Side-chain replacements in a minibinder for a Cephalotus follicularis protein

The target is a putative plant transposon protein domain-containing protein from Cephalotus follicularis, or possibly one domain of it: MKEFYVNILTSSSVDLCTKVKYKEIELSYKTLASILDIPCEGARGWNQRNWIIDSAFNKEECVRMLFGESAHVMQRMYSRNLSLHLRFLHCVVAIHILPKVGGFDEVTHIEAFMMFHIITGQKINVPKLIINHMQAMHSRENARLPYSNIITKILMHFRVDLSGELHHAL

The starting binder is a helical design of 68 residues: NSLKKYIKFLDRFLKQYKPFKGKSLEEVLEENPDASPEDLLEEAYGSVGYESFKKDFLKSFYKFLESQ

Backbone model:
Amino acid sequence: MKEFYVNILTSSSVDLCTKVKYKEIELSYKTLASILDIPCEGARGWNQRNWIIDSAFNKEECVRMLFGESAHVMQRMYSRNLSLHLRFLHCVVAIHILPKVGGFDEVTHIEAFMMFHIITGQKINVPKLIINHMQAMHSRENARLPYSNIITKILMHFRVDLSGELHHAL
Amino acid sequence: NSLKKYIKFLDRFLKQYKPFKGKSLEEVLEENPDASPEDLLEEAYGSVGYESFKKDFLKSFYKFLESQ
């Protein structure tokens, strides 16, 4: 919903704060994990434009596991260079978990980070990554807003009335 | 290892697909190297069949992540 994204606040106390139909929503990644019934443990590094800087994350190993031993971390990553199983995993990540509008021919740094944790059996905090992605989409002028089904579940959890349009509050 | 576990998990779901007019998904991707696997699967299953597959796949995928 547009109101969900437009009203996102820069919060210091919880992972995401917004307001919909006069209800203040304070969403933690743990609450989102409960709403979606999925784990919220593990890596939660976030960087939209470059590799995660984390002593537990080896970007060179990540690139080599996804693209082969001769791949280099400074090269652009392309979906066509992934094996069948990894290309499918990239589609799952880029369409369903961290949905994006375009650029499906490329694998982004955060997409590769997530794929690496999945294929190496390392825990990854998907709810936290979803919240981070929501916040990143808030700051963009793109008209296409992701997660309509998840946002509906969030609004139901916080008992927001979904039956009508909002009017200007007095 | 965990990559082999992921490959095994995915192969189970891909075995539920009908052949792409006698071709495997791998063969079709080799012929269409820039094609999206999702678009190819949607074409093969039709929109309704693929939506049902996606719902089942995502449910099982999150359980696979939990089991790691």

The site centres on a helical stretch of the target from Leu84 to Ile97, largely nonpolar but interrupted by residues such as His85 and His96. Target Ile118 to Gly121 and the loop residues Ile38 and Pro39 extend it. The binder meets this surface mainly with its first and fourth helices. Every structure, and every gain, loss or lack of change, is a computed estimate rather than a measurement.

Q: Binder Phe57, in the fourth helix, rests against target Phe88 and Val92. What does Phe57Leu do?

A: Predicted affinity decreases sharply, and the variant cannot be placed reliably on the target. Leucine is also nonpolar, so the size and shape of the ring probably matter.

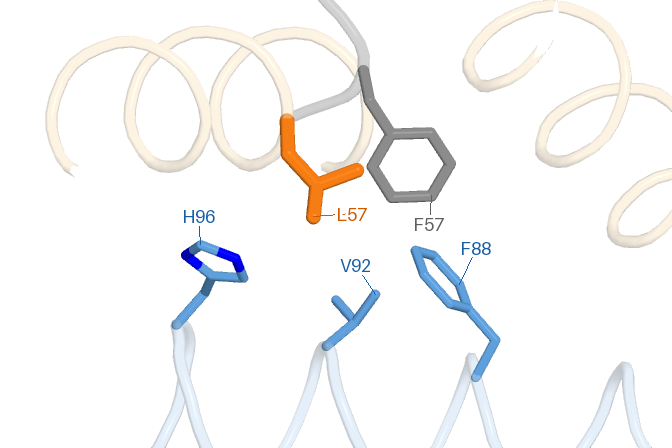
Phe57Leu, with the old side chain in gray, the new one in orange, and target Phe88, Val92 and His96 in blue. Only one of the repeated predictions is pictured each time, with dashes for its possible hydrogen bonds; only those that persist from model to model count as bonds in the text.

Q: One turn along, binder Phe61 touches target Leu89, Val92, Ile97 and Ile118. How does Phe61Lys fare?

A: It is predicted to bind far worse. No dependable pose emerges, plausibly because burying a charge among these hydrophobic side chains is costly.

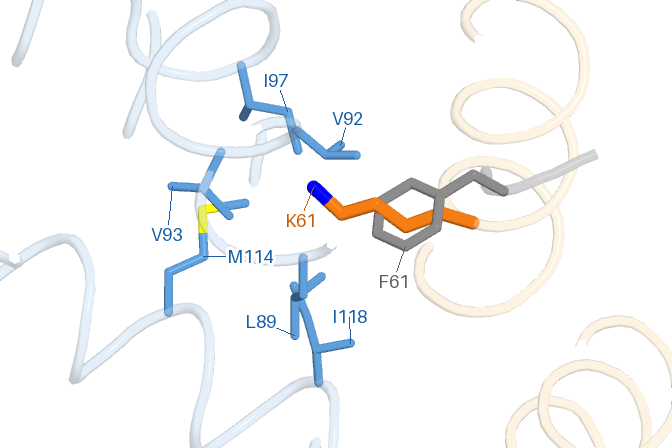
Phe61Lys laid onto the earlier pose, with target Leu89, Val92, Val93, Ile97, Met114 and Ile118.

Q: Binder Leu25, in the second helix, contacts target Leu84. What follows from Leu25Gln?

A: Predicted binding is greatly reduced, with no convincing arrangement of the complex. A polar amide may spoil the nonpolar contact or the binder's own packing.

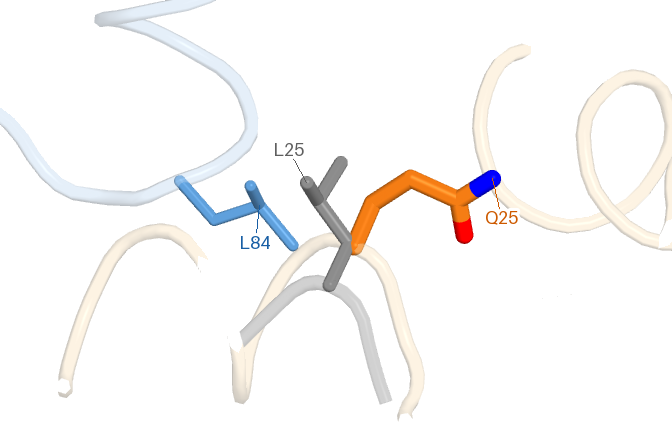
Leu25Gln laid onto the earlier pose, beside target Leu84.

Q: Binder Glu38, in the third helix, lies against target Ile95. What about Glu38Leu?

A: Predicted affinity increases, and this variant becomes the running best. Leucine touches target Cys91 as well as Ile95, and likely suits these nonpolar neighbours better than a carboxylate does.

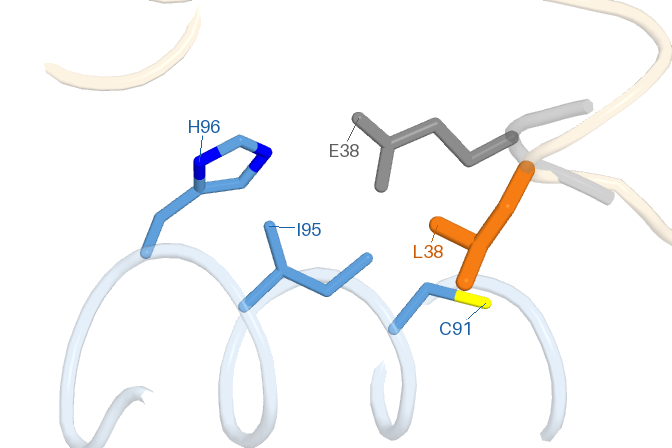
Glu38Leu with target Cys91, Ile95 and His96.

Q: Binder Leu58, in the fourth helix, meets target His96. How does Leu58Ala compare?

A: It comes out behind in the prediction. Alanine makes no lasting contact with the target, presumably because a methyl group cannot span the gap.

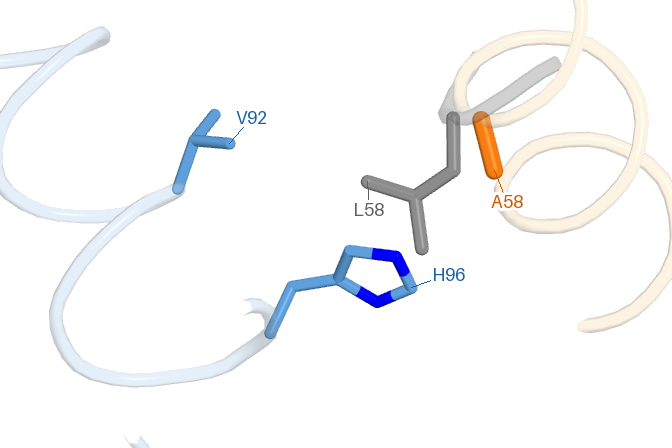
Leu58Ala with target Val92 and His96.

Q: Binder Leu29, in the second helix, leans on target Leu84. What happens with Leu29Asn?

A: Predicted binding is greatly improved, and the running best now carries Glu38Leu+Leu29Asn. Asparagine still touches Leu84. Binder Leu14 gains target Phe88 and binder Leu25 trades Phe88 for His85, while binder Pro37 and Leu38 lose target Arg87 and Ile95, respectively. The benefit may come from this repacking, since the contact at position 29 does not explain it.

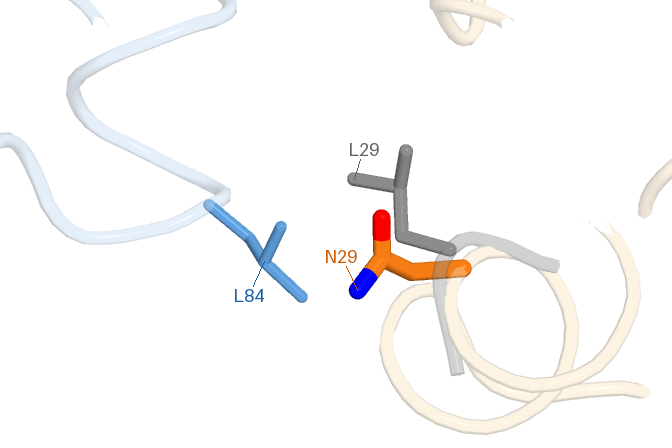
Leu29Asn beside target Leu84.

Q: Binder Leu14, in the first helix, now reaches target Phe88. What is the effect of Leu14Phe?

A: Predicted affinity decreases steeply. The ring keeps the Phe88 contact and binder Leu38 regains target Ile95, but binder Asp11 and Leu25 no longer rest against target His85. The extra bulk may disturb the fit there.

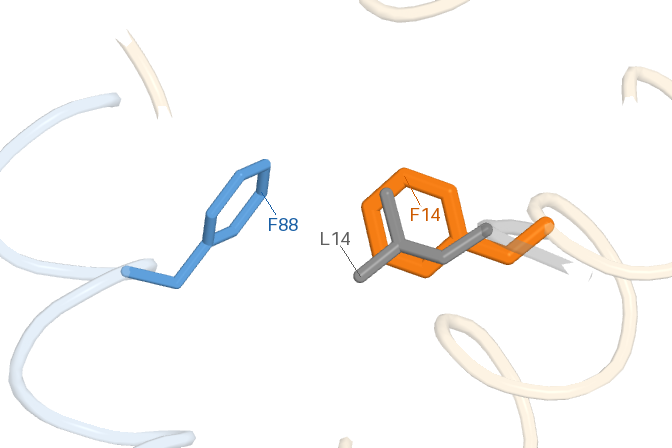
Leu14Phe beside target Phe88.

Q: Binder Phe13, also in the first helix, has no persistent contact with the target. Does Phe13Leu make a difference?

A: The variant falls far behind in the prediction. Leucine makes no regular contact either, so the interface offers no explanation. The ring might support the binder's own fold.

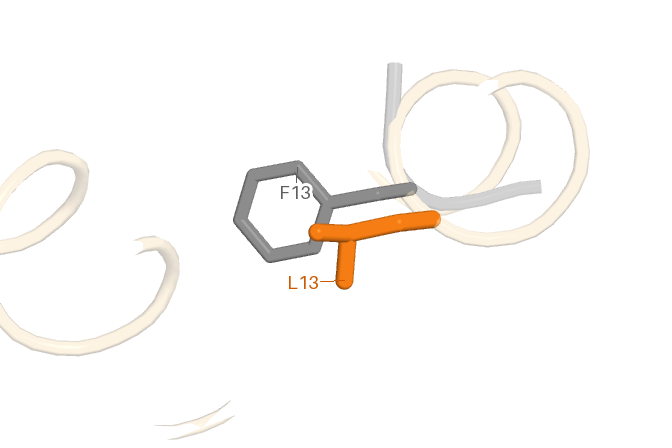
Phe13Leu, with no target residue near enough to draw.

Q: Binder Lys54, in the fourth helix, sits against target His96. How does Lys54Met do?

A: It is predicted to bind better and joins the running best, giving Glu38Leu+Leu29Asn+Lys54Met. Methionine keeps the His96 contact, and binder Leu58 now reaches target Ile97. The new side chain may simply fit the histidine ring better.

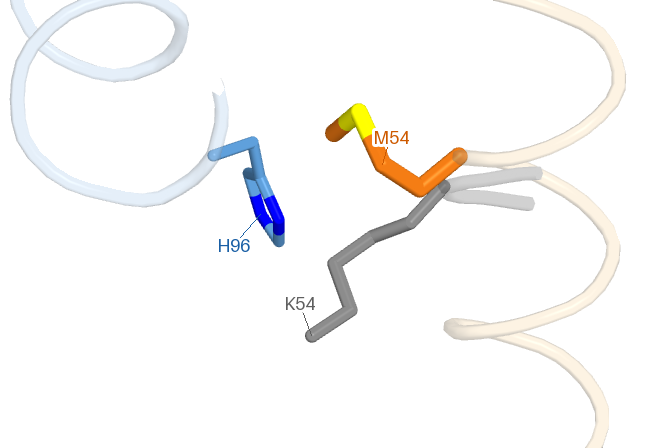
Lys54Met beside target His96.

Q: With Met54 in place, binder Leu14 still touches target Phe88. What does Leu14Phe do in this setting?

A: Predicted binding is reduced. Phe14 and binder Leu41 touch Phe88, and hydrogen bonds form from binder Ser2 to the target Thr120 backbone and from binder Asn29 to target Arg87. However, binder Leu58 loses target Ile97, and binder Asp11 and Leu25 again lose their packing with target His85. That recurring loss is a plausible cause.

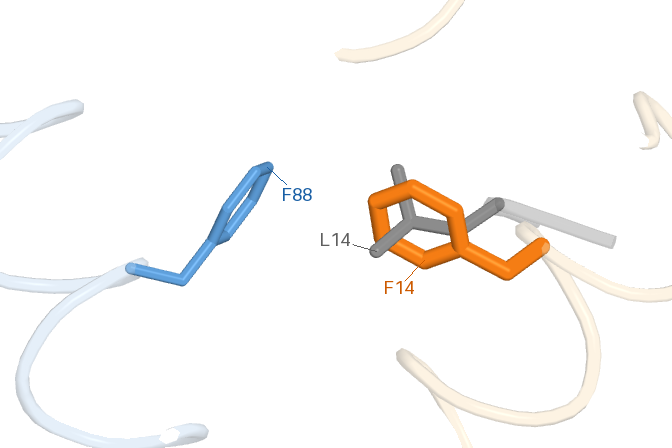
Leu14Phe with target Phe88.

Q: Binder Phe57 remains against target Phe88 and Val92. Where does Phe57Met land?

A: Far behind the running best in the prediction. Methionine retains Phe88 but loses Val92. Together with the leucine variant, this suggests that a broad aromatic ring is needed to cover both.

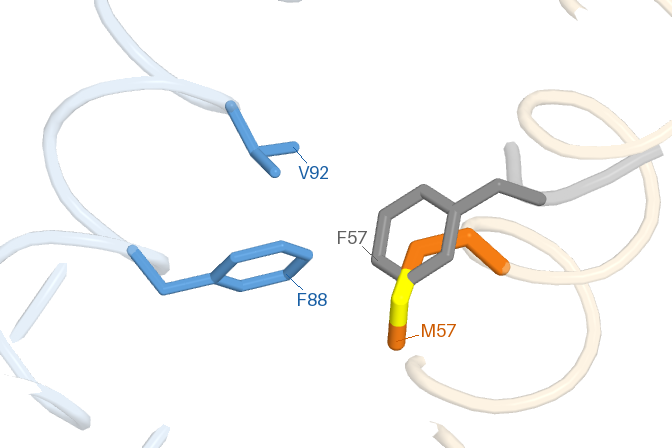
Phe57Met with target Phe88 and Val92.

Q: Binder Leu58 currently contacts target Ile97. What comes of Leu58Asp?

A: Predicted affinity decreases. Aspartate leaves Ile97 to touch and hydrogen-bond with target His96, while binder Tyr50 loses its own hydrogen bond and packing with that histidine. The new bond seems only to displace an existing one, at the cost of nonpolar contact.

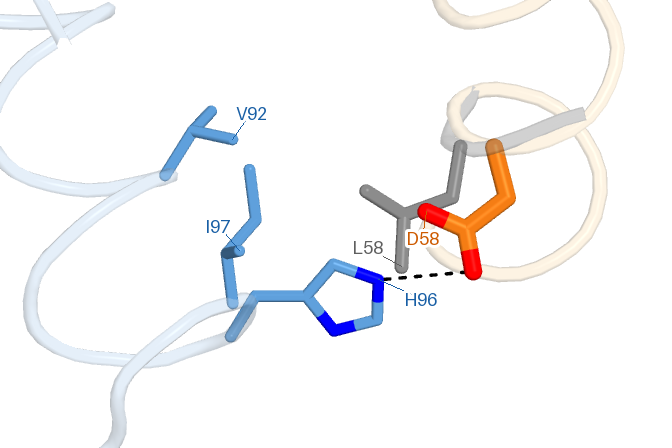
Leu58Asp with target Val92, His96 and Ile97.

Q: Binder Phe53, in the fourth helix, only grazes target Phe88. How does Phe53Gln turn out?

A: It is predicted to bind much worse. Glutamine holds no contact with the target, and the binder shifts. Binder Leu10 and Leu38 leave target Phe88 and binder Asp11 stops resting on target His85, although binder Leu25 finds Phe88 and Leu38 finds target Ile95 and Phe104. Phe53 may brace the helices that form the interface.

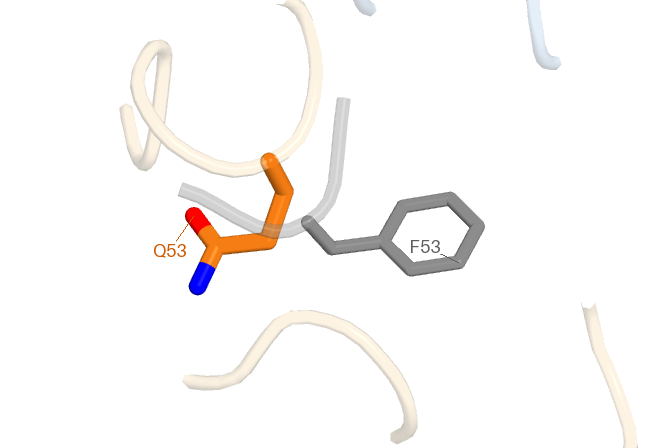
Phe53Gln, with the old binder laid onto the new pose and no target residue near enough to draw.

Q: Binder Phe61 now nestles against target Leu89 and Ile118. What does Phe61Arg bring?

A: A large decrease in predicted affinity. Arginine hydrogen-bonds to the backbone of target Ile118 and Ile119, and the binder moves. Binder Leu3 and Tyr6 gain contact with target Leu86 but lose their hydrogen bonds to the backbone of Ile119 and Leu89, respectively. As with lysine, a charge appears ill suited to this hydrophobic patch.

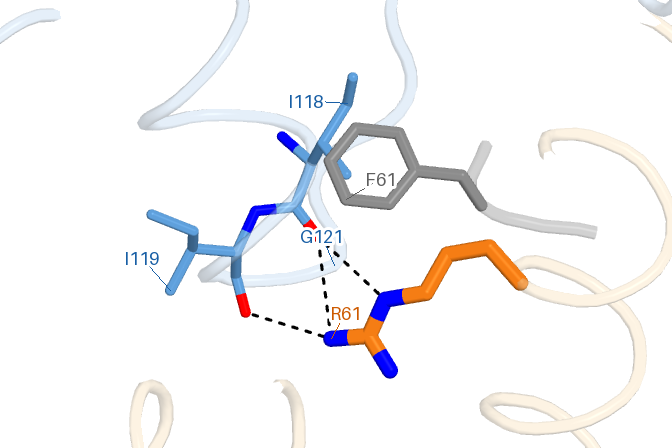
Phe61Arg, with the old binder laid onto the new pose, near target Ile118, Ile119 and Gly121.

Q: Back at binder Leu58, which touches target Ile97, what is the result of Leu58Val?

A: Predicted binding is strongly reduced. Valine has no sustained contact with the target. Like alanine and aspartate, it probably lacks leucine's nonpolar reach, and its branching next to the backbone is also less favorable in a helix.

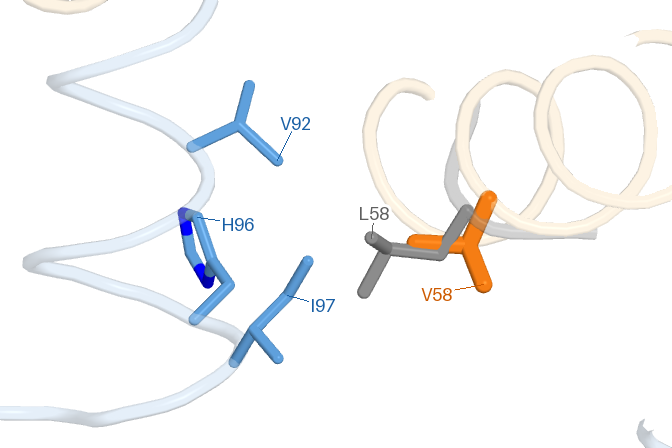
Leu58Val with target Val92, His96 and Ile97.

Q: Binder Tyr62, in the fourth helix, lies across target Ile38 and Val126. How does Tyr62Ala compare?

A: The prediction puts it far behind. Alanine reaches neither residue, and binder Leu58 loses target Ile97. The large ring likely supplies useful coverage of this nonpolar surface.

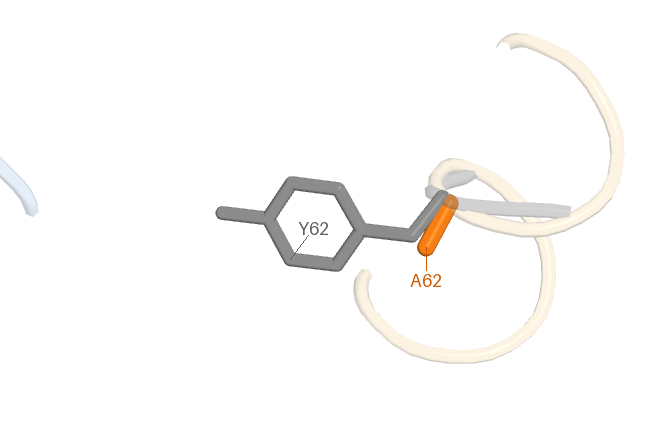
Tyr62Ala, with the old binder laid onto the new pose and no target residue close enough to show.

Q: Binder Leu38 now touches target Phe88 and Cys91. What happens with Leu38Val?

A: The variant is predicted to bind worse. Valine keeps both partners and binder Leu41 gains Phe88, but binder Glu26 and Leu58 lose target Leu84 and Ile97, respectively. The shorter side chain may alter how the helices settle on the target.

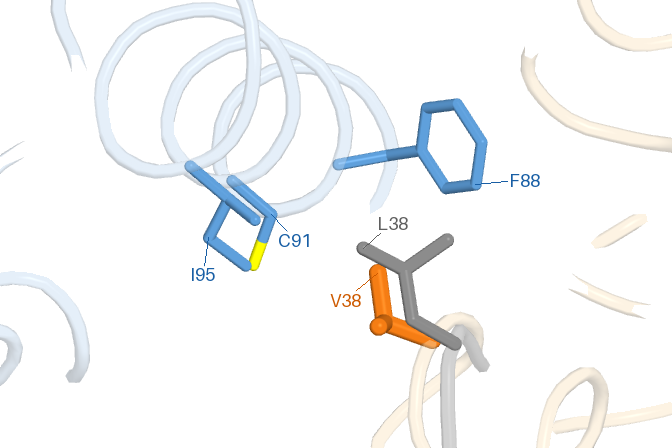
Leu38Val with target Phe88, Cys91 and Ile95.

Q: Binder Met54 rests on target His96. What does Met54Arg do?

A: Predicted binding is essentially unchanged, and the running best keeps methionine. Arginine maintains the His96 contact, while binder Leu58 loses target Ile97. Neither removing a positive charge nor gaining Ile97 therefore seems enough to explain methionine's advantage over lysine.

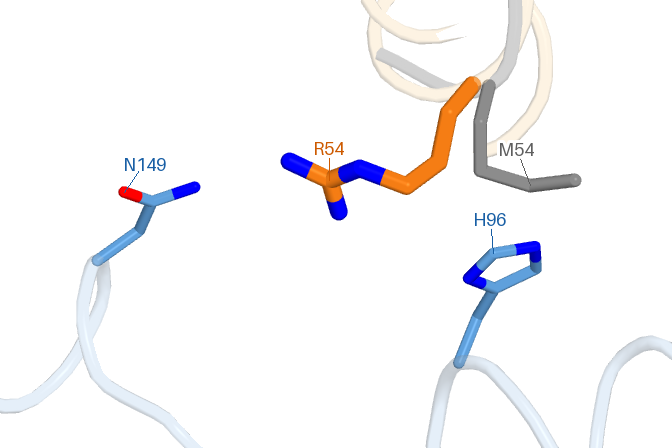
Met54Arg with target His96 and Asn149.

The best design overall is Glu38Leu+Leu29Asn+Lys54Met. It is predicted to bind far better than the starting binder, and its interface is modelled with confidence.

Its sequence is: NSLKKYIKFLDRFLKQYKPFKGKSLEEVNEENPDASPLDLLEEAYGSVGYESFMKDFLKSFYKFLESQ

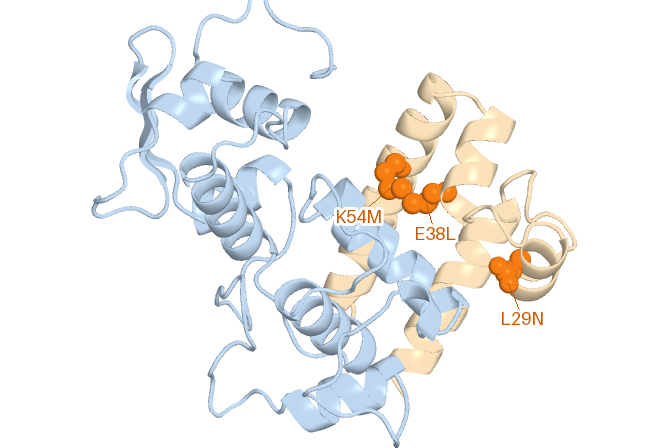
The whole final complex, with the target in pale blue, the binder in pale orange, and the side chains that differ from the start as orange spheres.

Against this target, the predictions favor large nonpolar side chains along the binder's fourth helix: Phe57 on target Phe88 and Val92, Leu58 on target Ile97, Phe61 on target Leu89 and Ile118, and the ring of Tyr62 on target Ile38 and Val126. At binder position 54, methionine or arginine suits target His96. Elsewhere in the binder, they favor leucine at 38 against target Phe88 and Cys91, at 14 against Phe88, and at 25 against target Leu84 and His85, but polar asparagine at 29. Binder Leu3, Tyr6, Asp11, Tyr50 and Gln68 supply modelled hydrogen bonds, though no variant tests them.

The predictions argue against positive charge at binder position 61, shorter side chains at 38, 58 or 62, glutamine at 25, and a bulky ring at 14. They also favor keeping phenylalanine at 57, and at 13 and 53 even though those rings have little or no contact with the target.